Changing a minibinder against a HicB antitoxin

The target is a HicB family antitoxin from a type II toxin-antitoxin system of Duganella.

Target sequence: MKIPVVVFKDEGSVFGTCVPDIRGLHSCGRTLDEALQNTCEALRNHIELLLEMGEEVEVHPSPLRDLQSRSDYAGGTWHFLHIEPALLLPQPAAASSLSSKPV

Starting binder sequence: GEKVKARITAYKGFLFVDLFDKNRRVLAPAPIRAPPDIFEEVLEKGEQIFTLNLLDEDGEKILAFIRVKKEDITKNEDGEEQVDEVEAEVQ

Predicted structure:
Amino acid sequence: MKIPVVVFKDEGSVFGTCVPDIRGLHSCGRTLDEALQNTCEALRNHIELLLEMGEEVEVHPSPLRDLQSRSDYAGGTWHFLHIEPALLLPQPAAASSLSSKPV
Amino acid sequence: GEKVKARITAYKGFLFVDLFDKNRRVLAPAPIRAPPDIFEEVLEKGEQIFTLNLLDEDGEKILAFIRVKKEDITKNEDGEEQVDEVEAEVQ
């Protein structure tokens, strides 16, 4: 699934990111690529944390056109993060443990 | 995870985040552009977890989780929304 991310770069500052469809997720980096990588890492950790707390995680990506029309994001550039839909499902810790057990 | 304290300030479309324990302050990275409704979901749902990747003064990455509750939100003299000295977990 593709999730829109907006990237801002103000003069003399770092690349900053937010993910409009996942409120509270913000990241940055010294380069565009670093900022996007850090955003992807933060997104995965955010989802994993919510699932560990027993919350259901639903992500419904907004159409990019709708986001681009908002003045709140003016001056930003748009990119997509790619995540596997399976990431939104509870992770079976027991299965992971069994797959790593030595004989 | 290390537990620290956090301050989040929303100022003129920017998000300022400070992480610190009792006797030190992790220097906030350059402010991050954010939509003006940064706390809207906290007010609507009563609480939210903020997940932030920040850079310290040496450029090293800090991944922080900050639980913000509706009652943590205050306003300063300029009417800007702020959350002060809330618990955060740093990876």

Every complex described here is a computed model, and every binding outcome is a prediction drawn from those models rather than a measurement.

Step 1. P35R+D37E alters a binder loop where Pro35 rests against target Tyr73 and the backbone of Asp37 hydrogen-bonds to target Arg23. The predicted effect is neutral, so the starting design remains the parent sequence, the running best on which each step builds. Arg35 keeps the tyrosine contact but brings positive charge near target Arg23 and Arg70, while Glu37 only grazes Arg23. Neither apparent drawback shows in the outcome.

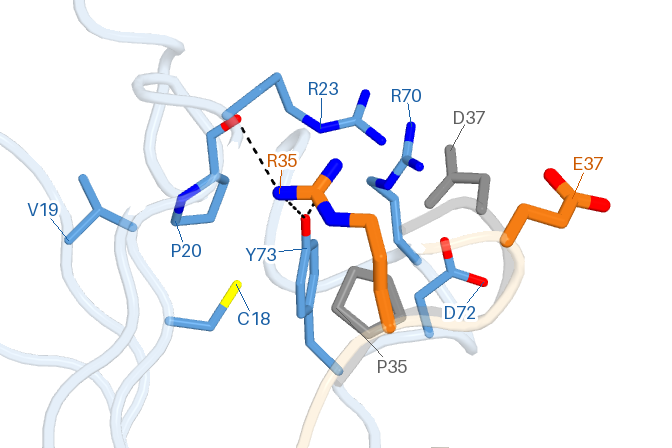
P35R+D37E near target Arg23, Arg70 and Tyr73, with old side chains in gray, new ones in orange and target residues in blue. Only one of the repeated predictions is pictured each time, with dashes for its possible hydrogen bonds; the description keeps to bonds found in a majority of the models.

Step 2. T51L replaces a threonine in the binder's fourth strand, whose backbone pairs with target Gly24 and His26. Thr51 also nestles against target Leu25, Ala42 and His46, hydrogen-bonding to that histidine. The variant is a far poorer predicted binder and is discarded. Leucine preserves the backbone pairing but loses the His46 hydrogen bond and the Leu25 and Ala42 contacts. The site probably suits a small polar side chain better than a bulky one.

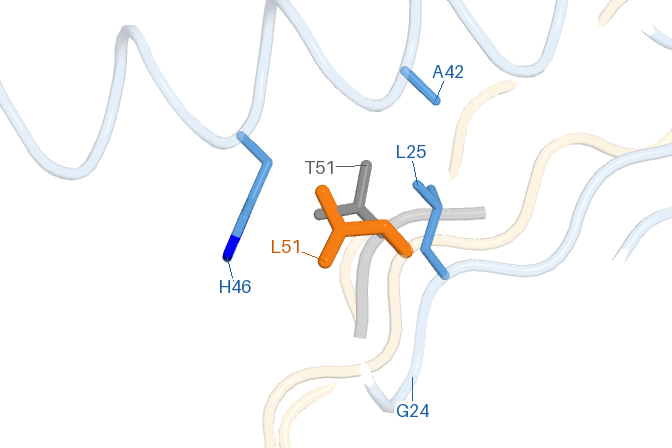
T51L among target Gly24, Leu25, Ala42 and His46.

Step 3. L63F+F65M changes neighbors in the fifth strand that face a target helix, Leu63 touching Ala42 and Asn45, and Phe65 touching Asn45 and Leu49. The predicted effect is negative, and the pair is dropped. Phe63 no longer reaches Ala42, and Met65 gives up Asn45. Both remain hydrophobic, which suggests that shape matters along this helix, though either could be responsible.

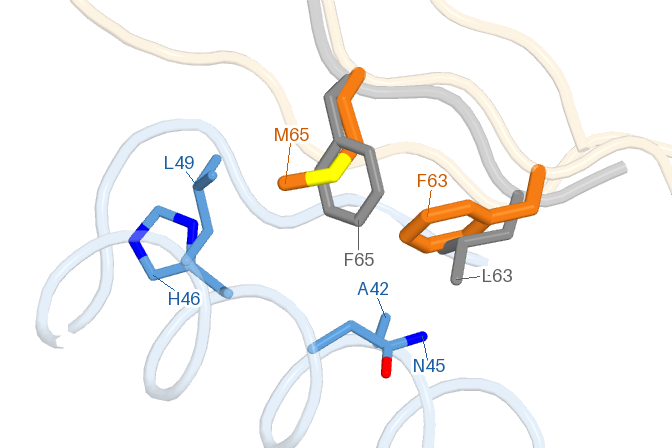
L63F+F65M facing target Ala42, Asn45 and Leu49.

Step 4. In I32F+K61E, the outgoing Ile32 lies against target Gly16, while Lys61 touches target Asn38 and forms a salt bridge with target Glu41. Predicted binding is about the same, and the parent sequence stays. Phe32 contacts target His26 and Cys28 instead, and Glu61 puts a like charge beside Glu41. Either the salt bridge is dispensable or the ring makes up for it.

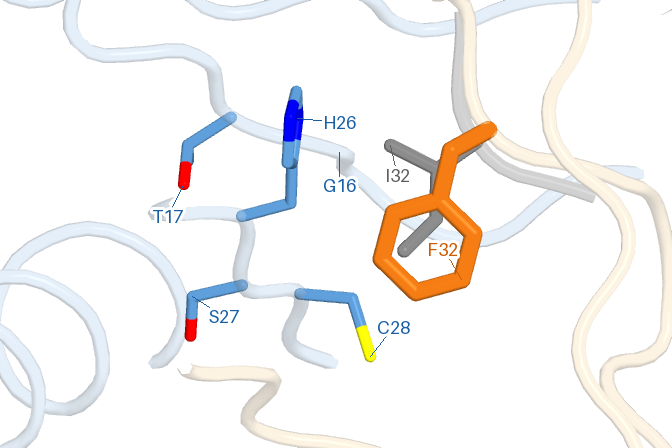
I32F beside target Gly16, His26 and Cys28.

Step 5. P36N+N53W replaces Pro36, which touches target Asp72, and the well-connected Asn53. That asparagine pairs its backbone with target His26 and Cys28, touches Ser27 and Asn38, and hydrogen-bonds to Glu41 and the Asn38 backbone. The predicted effect is neutral, so neither change is kept. Asn36 makes a backbone hydrogen bond to Asp72. Trp53 retains the strand pairing and spreads over target Glu41 and Ala42, perhaps offsetting its lost side-chain hydrogen bonds and the loss of binder Lys61's salt bridge.

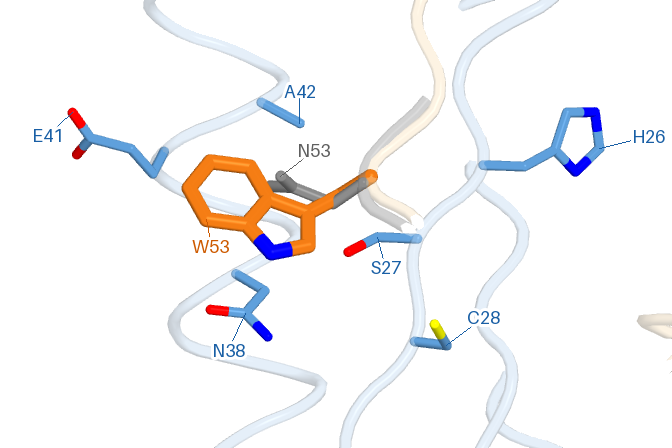
N53W among target Ser27, Asn38, Glu41 and Ala42.

Step 6. E41M changes the binder's own Glu41, a helix residue leaning on target Arg23. The result is neither a better nor a poorer predicted binder, and it is set aside. Methionine leans on the same arginine, so this contact seems not to need a negative charge.

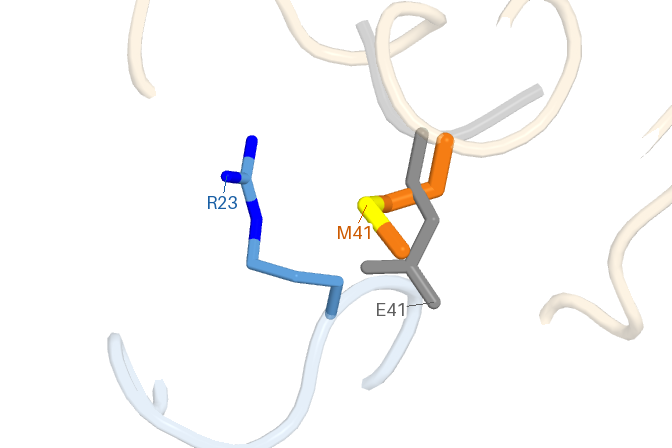
E41M next to target Arg23.

Step 7. I32L swaps the binder isoleucine over target Gly16 for its isomer. The predicted effect is again neutral, leaving the parent sequence as it is. Like phenylalanine in step 4, leucine shifts to target His26 and Cys28. This position apparently accepts several hydrophobic shapes.

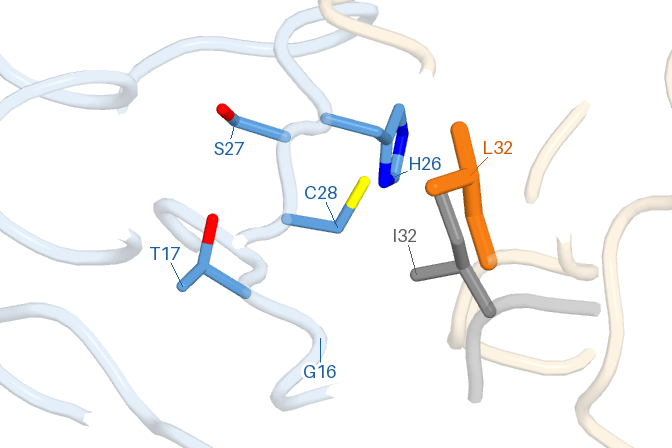
I32L near target Gly16, His26 and Cys28.

Step 8. P36K puts lysine in place of the loop proline touching target Asp72. This is a better predicted binder, and it becomes the parent sequence. Lys36 keeps the contact and adds a backbone hydrogen bond to Asp72, which binder Pro35 now touches too. Unlike proline, lysine has a backbone NH to donate. Asn36 also made such a bond without a net gain, so positive charge near the aspartate may contribute, although no salt bridge appears.

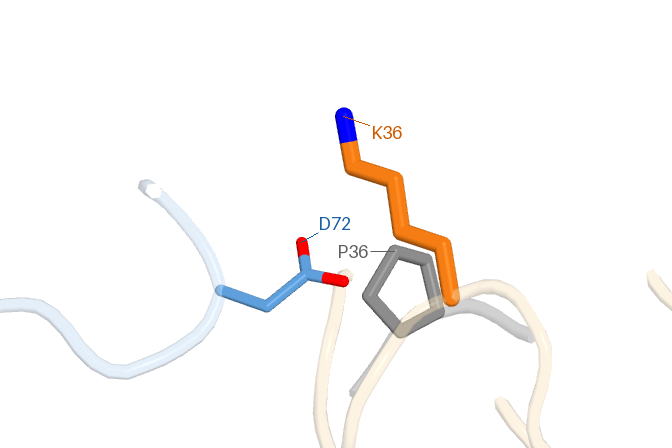
P36K beside target Asp72.

Step 9. L15F+K61R enlarges Leu15, which touches target His26, and Lys61, the partner of target Asn38 and Glu41. The predicted effect is negative, and both are rejected. The new residues keep those same contacts, but elsewhere binder Ile32 leaves target Gly16, Ile38 leaves His26, and Asn53 loses its backbone bond to Cys28. Extra bulk may be unsettling the surrounding fit.

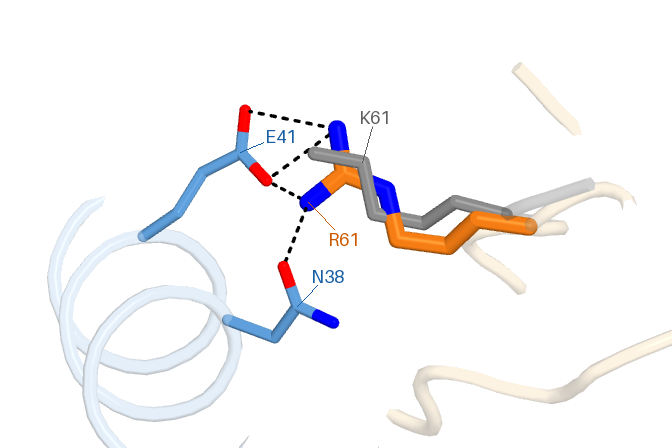
K61R with target Asn38 and Glu41.

Step 10. T51H+R67V replaces the threonine that hydrogen-bonds to target His46, along with an arginine that only brushes target Met53. The predicted effect is strongly negative, so the parent sequence stands. His51 keeps the strand pairing and still hydrogen-bonds to His46, but loses target Ala42, while Val67 makes no lasting contact. The changes are not separated here, yet together with step 2 this suggests that position 51 needs compactness as well as polarity.

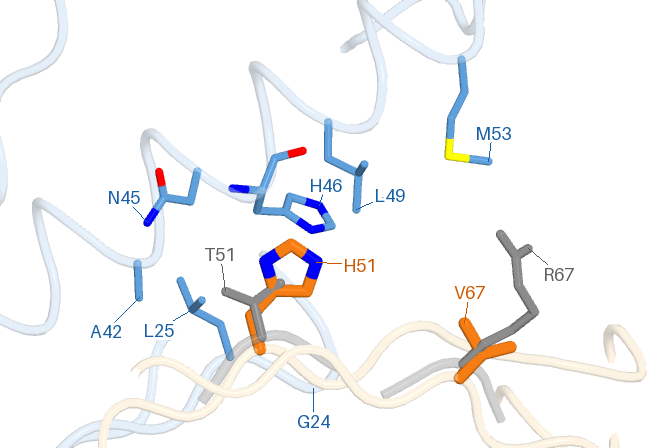
T51H+R67V with target Leu25, Ala42, His46 and Met53.

Step 11. K36P+N53I removes the lysine bonded to target Asp72 and the asparagine bonded to target Asn38 and Glu41. Predicted binding holds about level, and Lys36 and Asn53 stay. The restored proline loses the Asp72 hydrogen bond, while Ile53 keeps the strand pairing and covers target Ser27, Asn38, Glu41 and Ala42. Since lysine helped on its own, isoleucine may be compensating, as may a salt bridge from binder Glu40 to target Arg23.

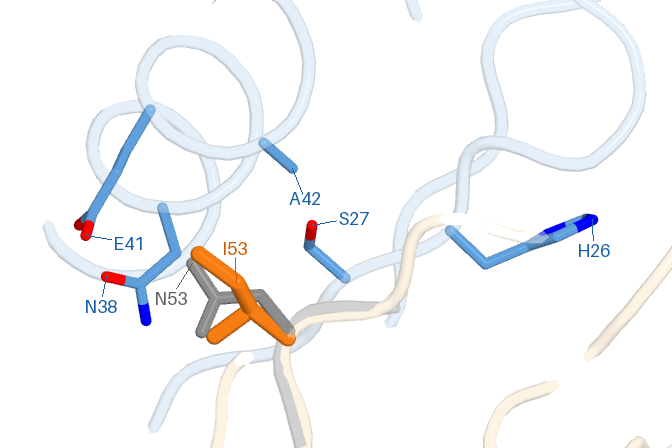
N53I among target Ser27, Asn38, Glu41 and Ala42.

Step 12. E41S+Q48F changes binder residues that both touch target Arg23, with Gln48 also hydrogen-bonding to its backbone. Out comes a poorer predicted binder, which is not kept. Ser41 gains a hydrogen bond to Arg23, whereas Phe48 lies against Arg23 and Gly24 but cannot replace the glutamine's bond. Given the tolerance seen in step 6, position 48 is the likelier cause, though it is not tested alone.

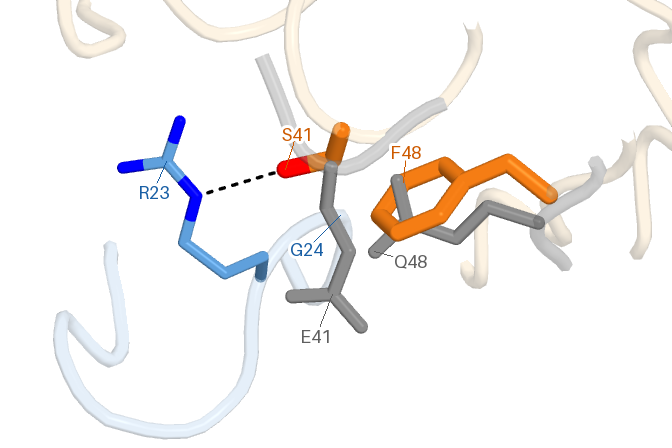
E41S+Q48F around target Arg23 and Gly24.

Step 13. F50Y+L63M alters Phe50, which covers target Gly24, and Leu63, which meets target Ala42 and Asn45. The predicted effect is negative, and the pair goes no further. Both replacements keep those contacts, and Met63 adds target Glu41. Nearby, however, binder Gln48 loses its packing against target Arg23, and Asn53 loses its hydrogen bond to target Glu41. These indirect losses may outweigh the additions.

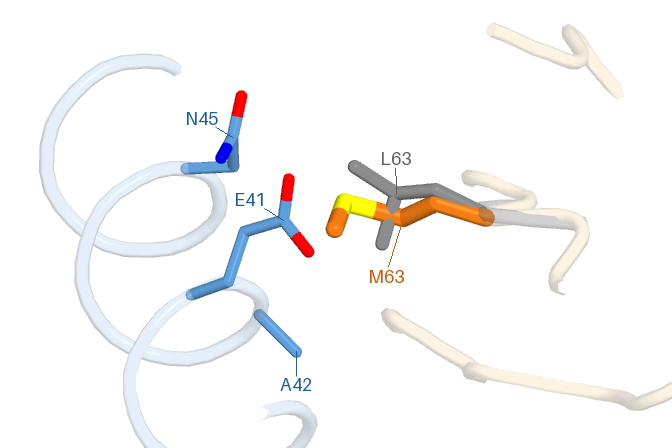
L63M against target Glu41, Ala42 and Asn45.

Step 14. R33A+K61M removes positive charges from the binder: Arg33 touches target Phe8 and forms a salt bridge with Asp10, and Lys61 forms one with target Glu41. This variant is a poorer predicted binder and is abandoned. Ala33 still touches Phe8 and Met61 still touches target Asn38, but both salt bridges vanish. Earlier variants lost the Lys61 bridge at no net cost, which hints that Arg33 matters more.

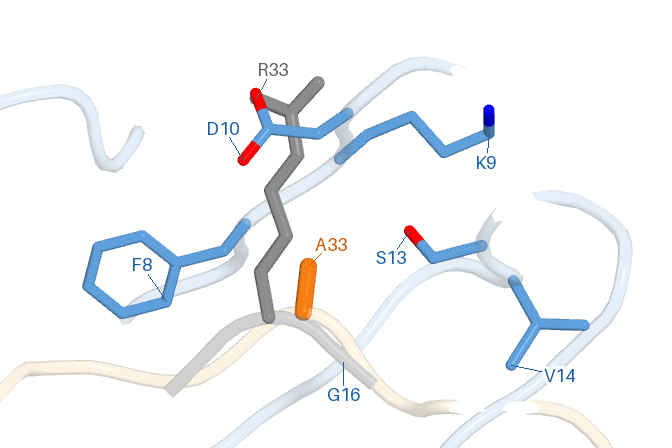
R33A near target Phe8 and Asp10, with the old binder laid onto the new pose.

Step 15. F50S shrinks the binder's aromatic residue over target Gly24. With a negative predicted effect, it leaves the parent sequence unchanged. Serine still touches Gly24, but binder Gln48 loses its hydrogen bond to the backbone of target Arg23. Phenylalanine may help seat this stretch of strand, since the Gln48 contacts also suffered in the tyrosine variant.

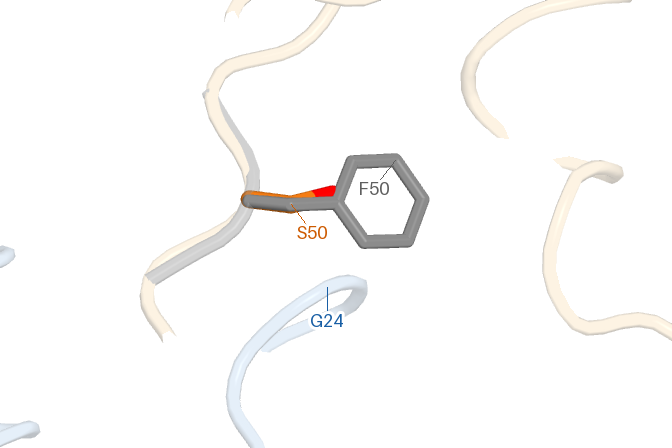
F50S over target Gly24.

Step 16. E41D shortens the binder glutamate resting on target Arg23. The predicted effect is neutral, and glutamate stays. Aspartate holds the same contact, as methionine did, so neither length nor charge looks critical here.

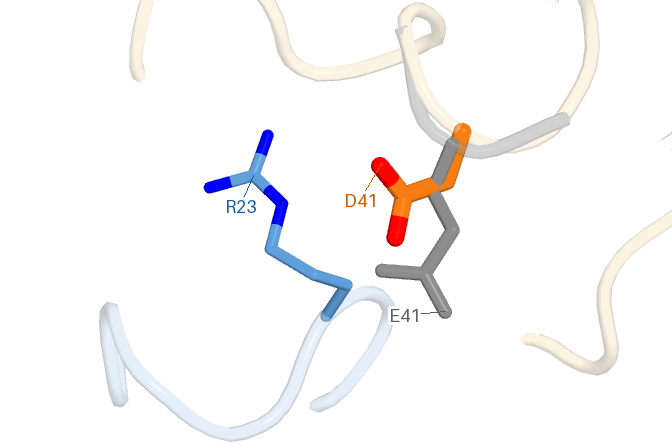
E41D next to target Arg23.

Step 17. K36H+N53H puts histidine in place of the lysine at target Asp72 and the asparagine paired with target His26 and Cys28. The pair makes a poorer predicted binder and is dropped. His36 adds a side-chain hydrogen bond to Asp72, and His53 bonds to target Ser27 but loses the Cys28 backbone pairing and the Glu41 hydrogen bond. Weaker pairing or the loss of lysine's full charge could be responsible, although step 7 lost the same Cys28 bond harmlessly.

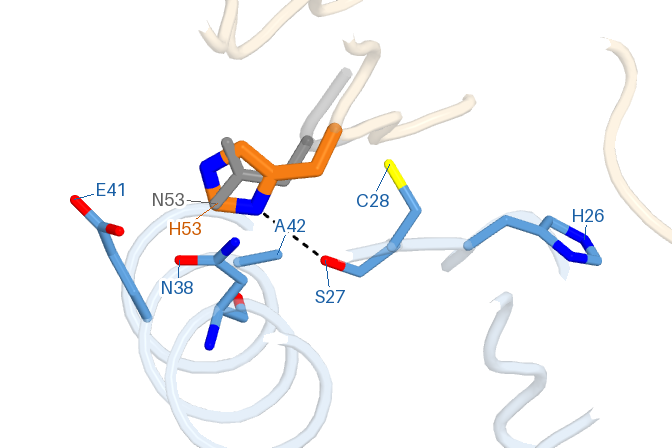
N53H among target His26, Ser27, Cys28 and Asn38.

Step 18. P31K+E40K introduces lysines in the binder's third strand and its helix, where neither Pro31 nor Glu40 has a stable target contact in the current parent sequence. The predicted effect is positive, and both changes are carried forward. Lys31 makes no lasting contact and Lys40 merely skims target Arg23, so their own contacts do not explain the gain. Added positive charge may suit this acidic target, or the binder's conformation may shift.

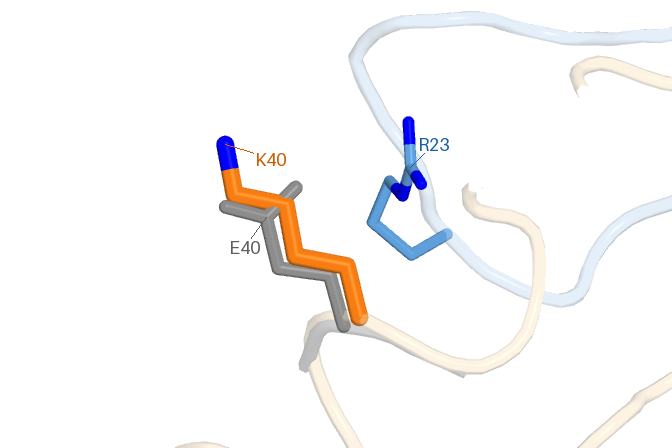
E40K near target Arg23.

Step 19. I49H replaces a fourth-strand isoleucine that now sits against target Leu49. The change yields a poorer predicted binder and is rejected. Histidine contacts target Leu50 and Met53 instead, while binder Leu15 and Ile32 lose their hold on the target's strands. A polar ring is probably a worse match than isoleucine for this hydrophobic patch.

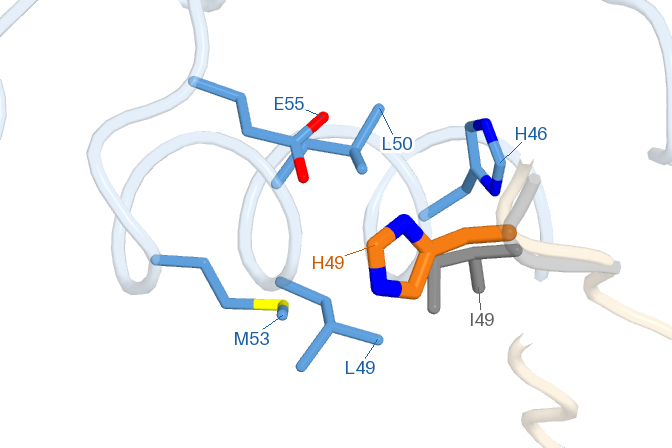
I49H beside target Leu49, Leu50 and Met53.

The best design overall comes from step 18. It carries P31K+P36K+E40K and is a far better predicted binder than the starting design, with a confidently modeled interface.

Final binder sequence: GEKVKARITAYKGFLFVDLFDKNRRVLAPAKIRAPKDIFKEVLEKGEQIFTLNLLDEDGEKILAFIRVKKEDITKNEDGEEQVDEVEAEVQ

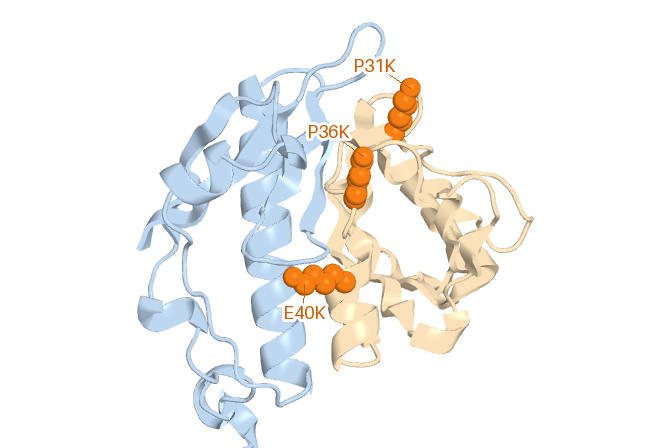
The whole final complex, with the target in pale blue, the binder in pale orange and side chains that differ from the start as orange spheres.

For this target, the predictions favor a binder strand that pairs with target Gly24, His26 and Cys28 through positions 51 and 53. Position 51 is the most demanding, preferring a compact threonine that hydrogen-bonds to target His46. Position 53 is more forgiving, with asparagine, isoleucine and tryptophan all appearing workable. Around this strand, the models favor phenylalanine at 50 and probably glutamine at 48, plus hydrophobic Ile49, Leu63 and Phe65 against the target helix running through Ala42, Asn45 and Leu49.

At the edges, they favor lysine at 36 beside target Asp72, probably arginine at 33 for target Asp10, and the combination of lysines at 31 and 40. In the final model, binder Asp37 also forms salt bridges with target Arg23 and Arg70. Binder position 32 accepts various hydrophobic residues, and position 41 tolerates acidic or nonpolar ones. The predictions weigh against bulk at 51, serine at 50, histidine at 49, enlarging Leu15 and Lys61 together, and removing the Arg33 and Lys61 salt bridges at once.